The starting design was a nanobody that sat against L-rhamnose mutarotase, its CDR3 reaching across the target's helices and strands while CDR1, CDR2 and part of the framework met the neighboring helices and a loop. All structures and effects on binding described here were computed, not measured.

The target sequence: MQRYGQIIKIKKEKIEEYKELHTKPYEGVCEMIKECNIQNYSIYLFGEYLFAYFEYIGADFEADMAKMARDESTQKWWKVTDPCQISLGYAGQKWLNMEEVFHLD

The starting nanobody, numbered sequentially rather than by an antibody scheme: QVQLVESGGGMVQPGGSLRLSCAASGFEFQYAAMSWVRRAPGKGPEWVSTIMAAGGYTDYADSVKGRFTISRDNAKNTLYLQMNSLKPEDTALYYCAKLLPMGGGDLAYWGQGTQVTVSS

The two are predicted to dock like this:
């Protein structure tokens, strides 16, 4: 199992839209996330930043991410969520991985 | 196996233009988000631009906004960067990068880069 802590910036004017979108994600999006071996996925808001935590329990992260990228429901979902966010990654990835400094089972 | 090969760099005068290309293979290019990243002499990597797979959403670093245009041709598995109004500070080794959904920066793939030199 791999744990991911991630951070991204959100456009101030898009905060309410982003929160509303996540009250009812598009049909099939959450199912695809589970099919890609992702669990305990939470997104937190503080100021103009979002923090995510999730666990990956699969065997091939790249293959599961390729499966997610092909999914039509997921593509439609990213079309509305991507414009709300401001990339923080060094290679332009939307979410930036944070260093894990402590873990307790 | 992921392969990314950048080309189209060279020397150009300030105010000039160049078009960079990145030939991609070994993955489903049409579904991948792609970026340009540059490394100036003595400096760390600097993000330049990203194009998402779905819907063609693009974003740019403030330093290049209005001068550079990222694009892609999914039929040719090729990523482009049109660079206009070039400045000496744009001198760098330019890399294209394949991004993974939810992977963060730790799982991105990079090519070998193409050199852009803007001399006054």
């Amino acid at each position: 199992m791999q744990r991911y802590g991630q951070i991204i910036k959100i456009k101030k004017e898009k905060i309410e839209e982003y929160k509303e979108l996540h009250t009812k994600p598009y049909e099939g999006v959450c199912e695809m996330i589970k099919e890609c071996n992702i669990q305990n996925y939470s997104i937190y808001l503080f100021g103009e930043y979002l923090f995510a935590y999730f666990e990956y329990i699969g065997a091939d992260f790249e293959a599961d991410m390729a499966k997610m990228a092909r999914d039509e429901s997921t593509q439609k979902w990213w079309k509305v969520t991507d414009p709300c966010q401001i990339s923080l990654g060094y290679a332009g990835q939307k979410w930036l991985n944070m260093e894990e400094v402590f873990h307790l089972d | 196996q992921v392969q990314l090969v950048e080309s189209g760099g060279g020397m150009v005068q300030p105010g000039g233009s160049l078009r960079l290309s990145c030939a991609a293979s070994g993955f489903e290019f049409q579904y991948a988000a792609m970026s340009w990243v540059r490394r100036a002499p003595g400096k760390g990597p600097e993000w330049v631009s990203t194009i998402m797979a779905a819907g063609g959403y693009t974003d740019y670093a403030d330093s290049v906004k209005g001068r550079f245009t990222i694009s892609r041709d999914n039929a040719k598995n090729t990523l482009y960067l049109q660079m206009n109004s070039l400045k000496p500070e744009d001198t760098a080794l330019y890399y294209c990068a394949k991004l993974l959904p939810m992977g963060g920066g730790d799982l991105a793939y990079w090519g070998q880069g193409t050199q852009v030199t803007v001399s006054s």

The binder's Met102 lay among target residues Ile38, Tyr41, Phe54, Met65 and Met68, and its framework Trp47 rested on the target loop at Ala91 and Gly92. Each round altered the best design so far, the incumbent.

Round 1 tried Met52→Tyr in CDR2, where methionine leaned on the target's Asp82. The change was predicted to be harmless but no improvement, and was set aside. Tyrosine traded that contact for target Lys94 and a hydrogen bond to the Gly92 backbone, apparently an even exchange.

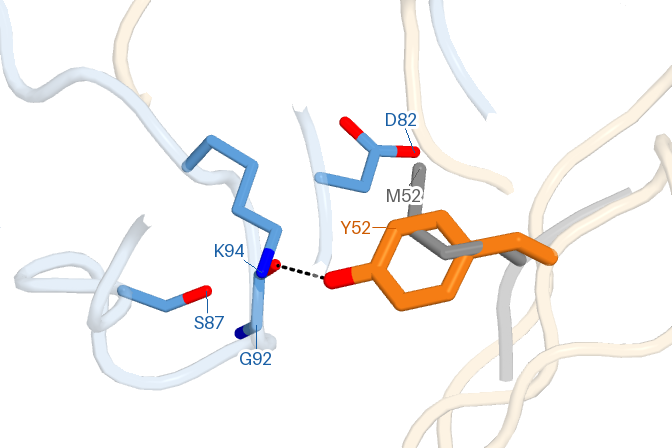
Met52→Tyr, with the old side chain gray, the new one orange, and target Asp82, Ser87, Gly92 and Lys94 blue. Only one of the repeated predictions is pictured each time, with dashes for its possible hydrogen bonds; only those that persist from model to model count as bonds in the text.

Round 2 made Tyr31→Ile in CDR1, replacing a ring that touched target Ala69 and Arg70. Predicted affinity held level, and the incumbent stayed. Isoleucine kept both contacts and added target Ala66, suggesting that this patch did not require an aromatic ring.

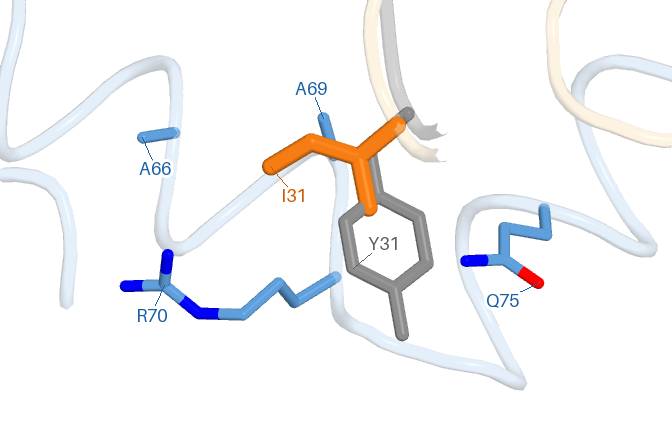
Tyr31→Ile beside target Ala66, Ala69 and Arg70.

Round 3 paired Met52→Tyr with Leu100→Ile in CDR3; the old residues touched target Asp82 and Glu62, respectively. The result was a predicted gain, and both changes entered the incumbent. Tyr52 lay against target Asp82 and hydrogen-bonded to Lys94, while Ile100 spread across target Phe61, Glu62 and Met65. Since tyrosine alone had been neutral, isoleucine's fit against the helix probably mattered, alone or in concert with it.

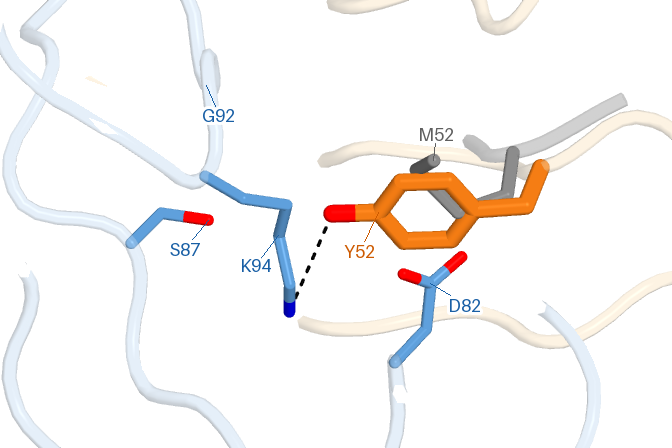
Met52→Tyr near target Asp82, Gly92 and Lys94.

Round 4 introduced Leu99→His in CDR3, where leucine rested on target Ala91 and Gln93. This was predicted to be neutral and was not kept. Histidine hydrogen-bonded to target Gln93 and the Gly92 backbone, perhaps only repaying the cost of taking polar groups out of water.

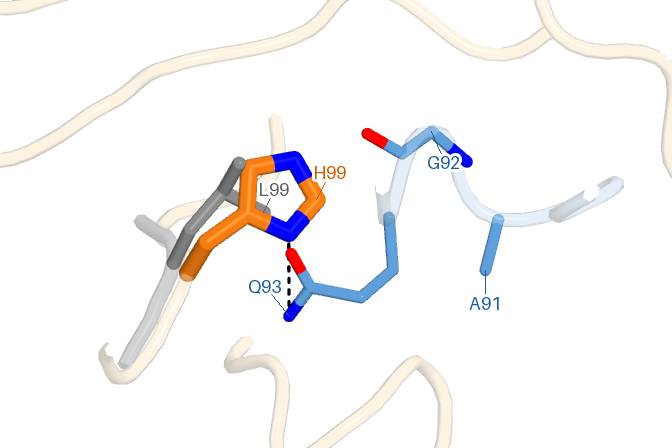
Leu99→His beside target Ala91, Gly92 and Gln93.

Round 5 combined Ile100→His and Tyr109→Met in CDR3. Isoleucine had covered target Phe61, Glu62 and Met65, and tyrosine had hydrogen-bonded to Glu62. Predicted affinity fell sharply. His100 formed its own bond to that glutamate but left the nonpolar neighbors, and Met109 found no lasting partner. Either change could have been responsible.

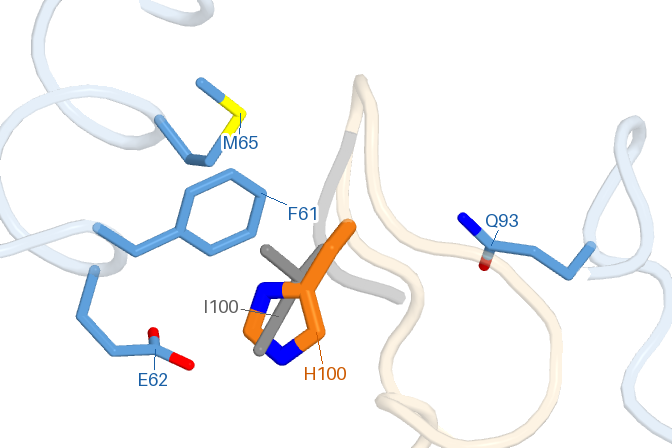
Ile100→His near target Phe61, Glu62, Met65 and Gln93.

Round 6 tested Met102→Val, at the CDR3 residue nestled in the target's hydrophobic pocket. A large predicted loss followed. Valine still touched target Phe54, Met65 and Met68, but missed Ile38 and Tyr41, and its backbone no longer bonded to Gln6. It was probably too short to fill the space.

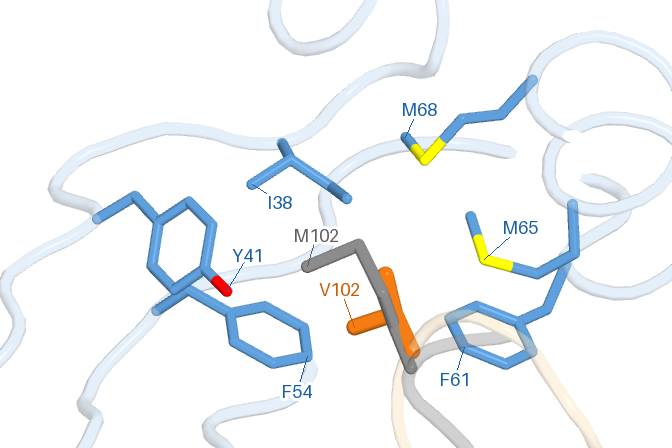
Met102→Val among target Ile38, Tyr41, Phe54, Met65 and Met68.

Round 7 brought Gly55→Glu and Asp59→Trp into CDR2. Glycine had grazed target Lys79, while aspartate had no consistent contact. The pair was predicted to be harmful. Glu55 met target Lys79 and Trp59 met Lys94, but the binder's Trp47 lost its hold on target Tyr90. The added contacts may have come at the expense of the framework's fit.

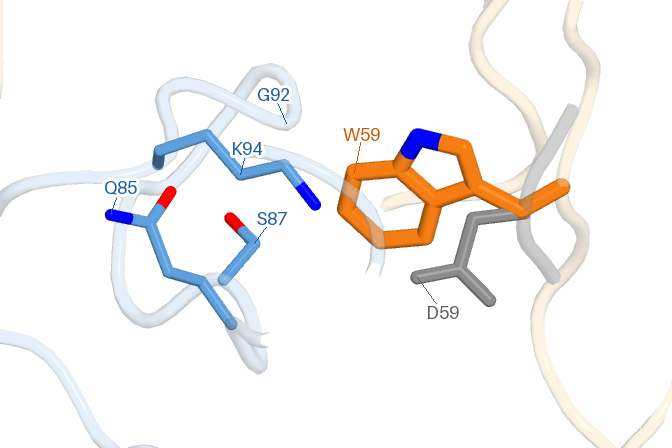
Asp59→Trp near target Gln85, Ser87 and Lys94.

Round 8 made Tyr52→Gly, removing the CDR2 side chain that engaged target Asp82 and Lys94. This was predicted to destabilize the complex greatly. Glycine made no stable contact, and the binder's Ala54 and Tyr57 lost target Gln75 and Pro83, respectively. A bulky residue here, whether methionine or tyrosine, seemed to help seat CDR2.

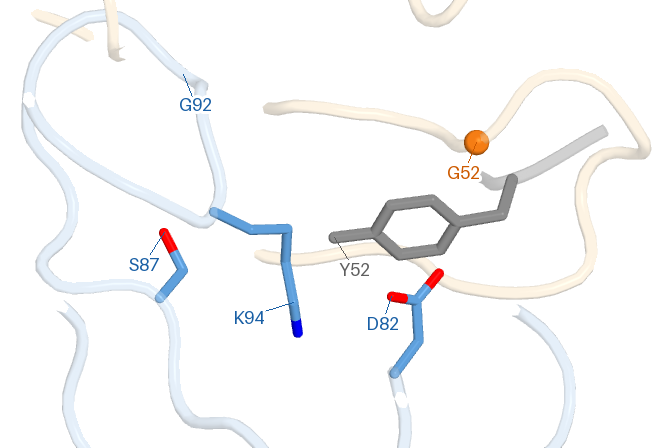
Tyr52→Gly beside target Asp82, Gly92 and Lys94.

Round 9 tried Ser35→Ile in CDR1, where serine hydrogen-bonded to the backbone of target Ala91. Predicted affinity fell. Isoleucine only brushed Ala91 and Gly92, and several other contacts with that target loop vanished. A small hydroxyl likely suited the exposed backbone better than a branched hydrocarbon could.

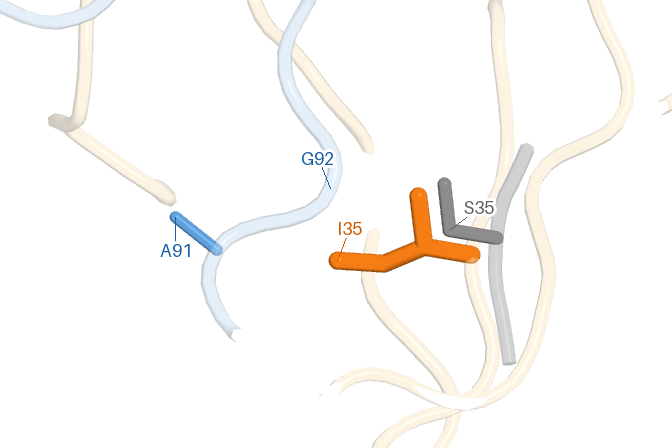
Ser35→Ile beside target Ala91 and Gly92.

Round 10 put Pro101→Leu into CDR3, where proline lay against target Met65 and Trp78. The predicted loss was large. Leucine kept Trp78 but exchanged Met65 for Ala69 on the target. Proline's compact, rigid ring may have both fitted this spot and shaped the loop.

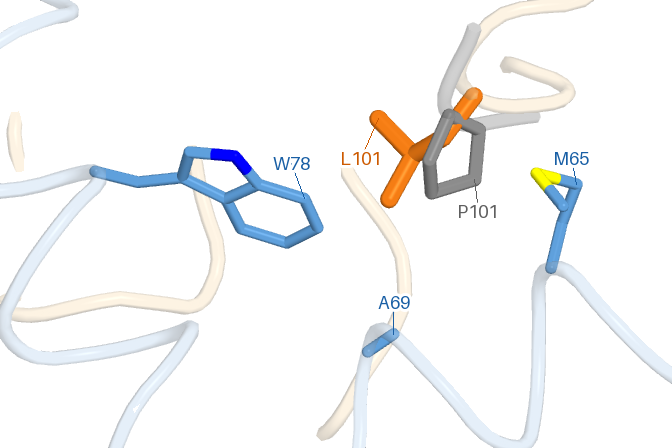
Pro101→Leu among target Met65, Ala69 and Trp78.

Round 11 tested Gly103→Arg in CDR3, where glycine offered only a backbone hydrogen bond to target Asn97. The change was predicted to be helpful and joined the incumbent. Arginine preserved that bond, lay along target Phe61 and formed a salt bridge with Glu62. Its long stem and positive tip plausibly suited these adjacent aromatic and acidic residues.

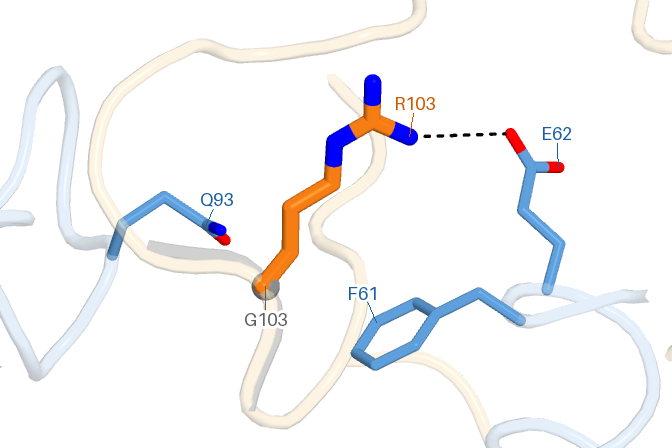
Gly103→Arg near target Phe61, Glu62 and Gln93.

Round 12 combined Gly104→Thr and Gly105→Ile in CDR3. The first glycine skimmed target Gln6, Gln93, Trp95 and Asn97; the second bonded backbone to backbone with Tyr90 and Trp95. Predicted affinity dropped steeply. Thr104 hydrogen-bonded to target Asn97 and Ile105 touched Tyr90 and Gln93, but both backbone bonds were gone. The added bulk probably held the main chains apart.

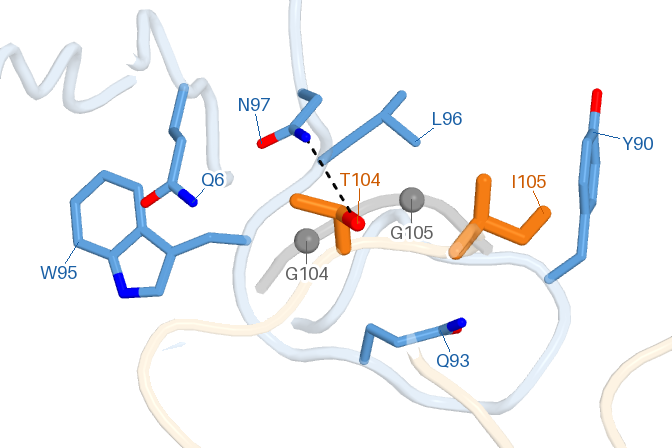
Gly104→Thr and Gly105→Ile among target Tyr90, Gln93, Trp95 and Asn97.

Round 13 made Ile100→Leu, restoring the original residue where isoleucine spanned target Phe61, Glu62 and Met65. This was predicted to be very harmful. Leucine touched only Glu62, as it had at the start. Because the two side chains are isomers, the position of the branch seemed to matter more than size.

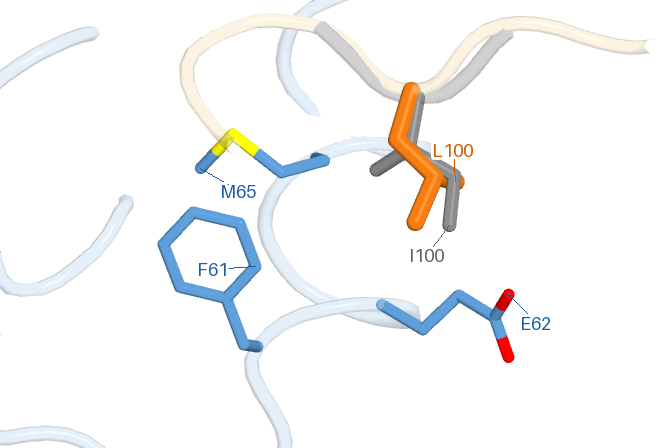
Ile100→Leu beside target Phe61, Glu62 and Met65.

Round 14 tried Gly104→Ala, at the glycine lightly touching target Gln6, Gln93, Trp95 and Asn97. One methyl group brought a large predicted loss. Alanine pressed against target Asn97, and the binder's Arg103 lost its backbone bond to that residue. The turn apparently needed glycine's small size or backbone freedom.

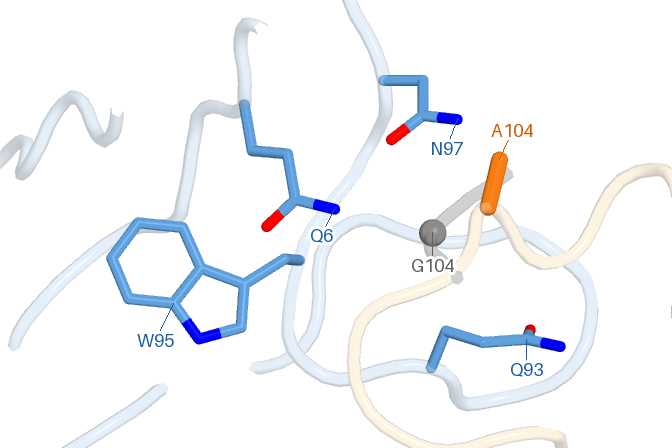
Gly104→Ala among target Gln6, Gln93, Trp95 and Asn97.

Round 15 joined Tyr31→Arg in CDR1 with Thr50→Lys in CDR2. Tyrosine had rested on target Ala69, Arg70 and Gln75, while threonine just reached Ala91 and Gly92. The pair was predicted to destabilize the complex severely. No reliable binding arrangement emerged, so contacts could not explain the result. Repulsion from target Arg70 and crowding at the target loop were both possible.

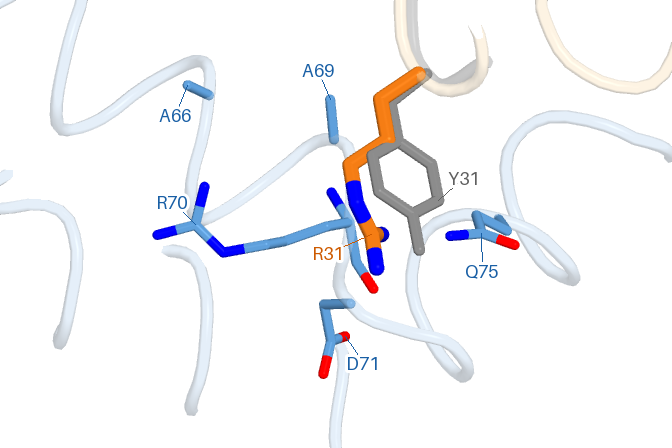
Tyr31→Arg, overlaid on the earlier design's pose, near target Ala69, Arg70 and Gln75.

Round 16 introduced Leu107→Ala in CDR3, where leucine leaned on target Ala91 and Gln93. Predicted affinity rose, and this became the incumbent. Alanine itself scarcely met the target, but the binder's Asp106 gained a backbone bond to target Gln93, and its Trp110 reached target Ala91. Trimming the side chain may have let those neighbors settle closer.

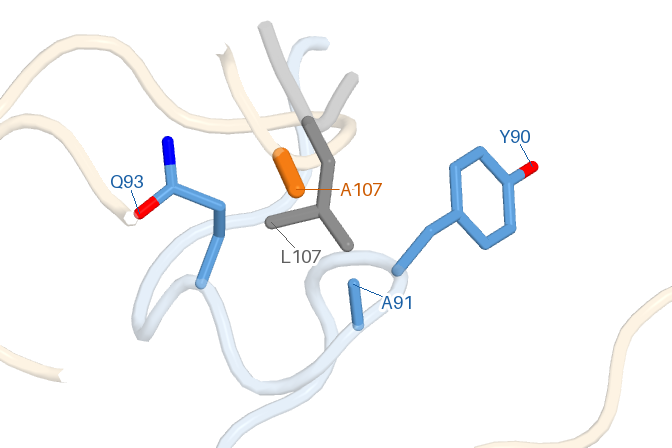
Leu107→Ala beside target Tyr90, Ala91 and Gln93.

Round 17 paired Leu99→Val with Gly105→Ala in CDR3. Leucine had covered target Ala91, Gly92 and Gln93, and glycine had bonded to the backbones of Tyr90 and Trp95. Together they produced a large predicted loss. Valine hardly reached the target loop, while alanine touched target Gln93 and Leu96 and kept only the Trp95 bond. Lost reach, added bulk or both could have been the cause.

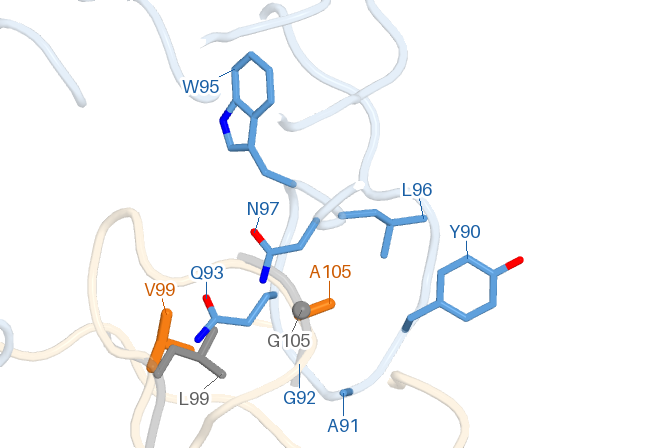
Leu99→Val and Gly105→Ala near target Tyr90, Gly92, Gln93 and Trp95.

Round 18 tested Met102→His, in the target pocket lined by Ile38, Tyr41, Phe54, Met65 and Met68. It was predicted to be harmful. Histidine retained the backbone bond to target Gln6 and every pocket contact except Ile38. Like valine, it seemed to lack methionine's reach, and its polar ring probably suited these surroundings poorly.

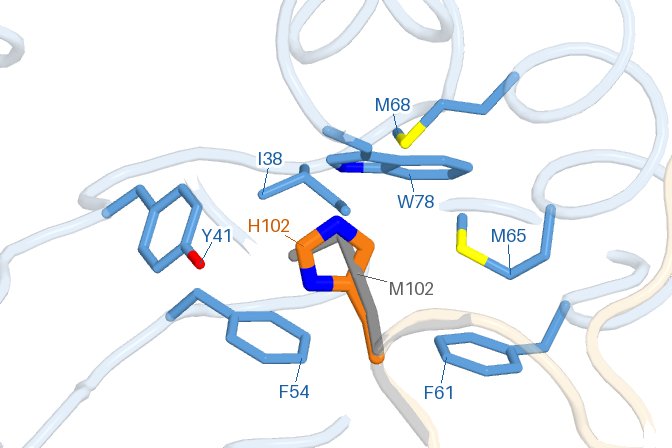
Met102→His among target Ile38, Tyr41, Phe54, Met65 and Met68.

The best design overall came from round 16. It carried Met52→Tyr, Leu100→Ile, Gly103→Arg and Leu107→Ala, with a confidently modelled interface and a large predicted gain over the start.

Its sequence: QVQLVESGGGMVQPGGSLRLSCAASGFEFQYAAMSWVRRAPGKGPEWVSTIYAAGGYTDYADSVKGRFTISRDNAKNTLYLQMNSLKPEDTALYYCAKLIPMRGGDAAYWGQGTQVTVSS

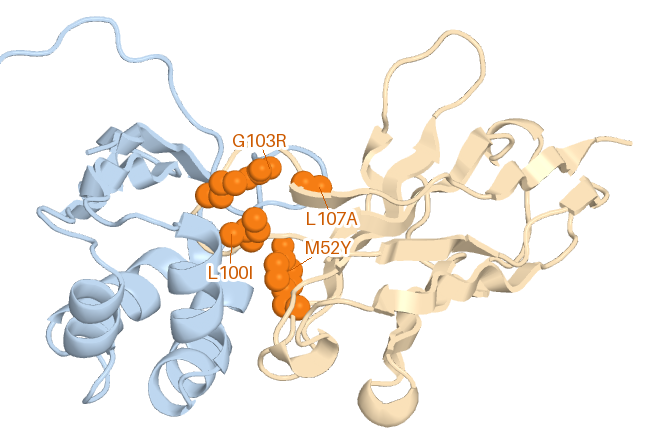
The whole final complex, with the target pale blue, the binder pale orange and the side chains that differ from the start as orange spheres.

Against this target, the predictions favored a closely fitted nonpolar stretch in the binder's CDR3: beta-branched Ile100 on the helix, compact Pro101 beside target Trp78, and long, flexible Met102 in the pocket. They also favored arginine at binder position 103, which kept its contact with target Phe61, although its salt bridge was absent from the final model.

Along the target loop from Tyr90 to Asn97, they favored close approach and backbone hydrogen bonds. On the binder, that meant glycine at 104 and probably 105, a small polar residue at 35 and a small side chain at 107. Position 52 needed bulk, whereas 31 tolerated isoleucine and 99 tolerated histidine. The predictions argued against shortening the pocket residue or making it polar, crowding the glycine turn, and placing positive charges at 31 and 50 together. New side-chain contacts were often a poor trade when existing backbone bonds were lost.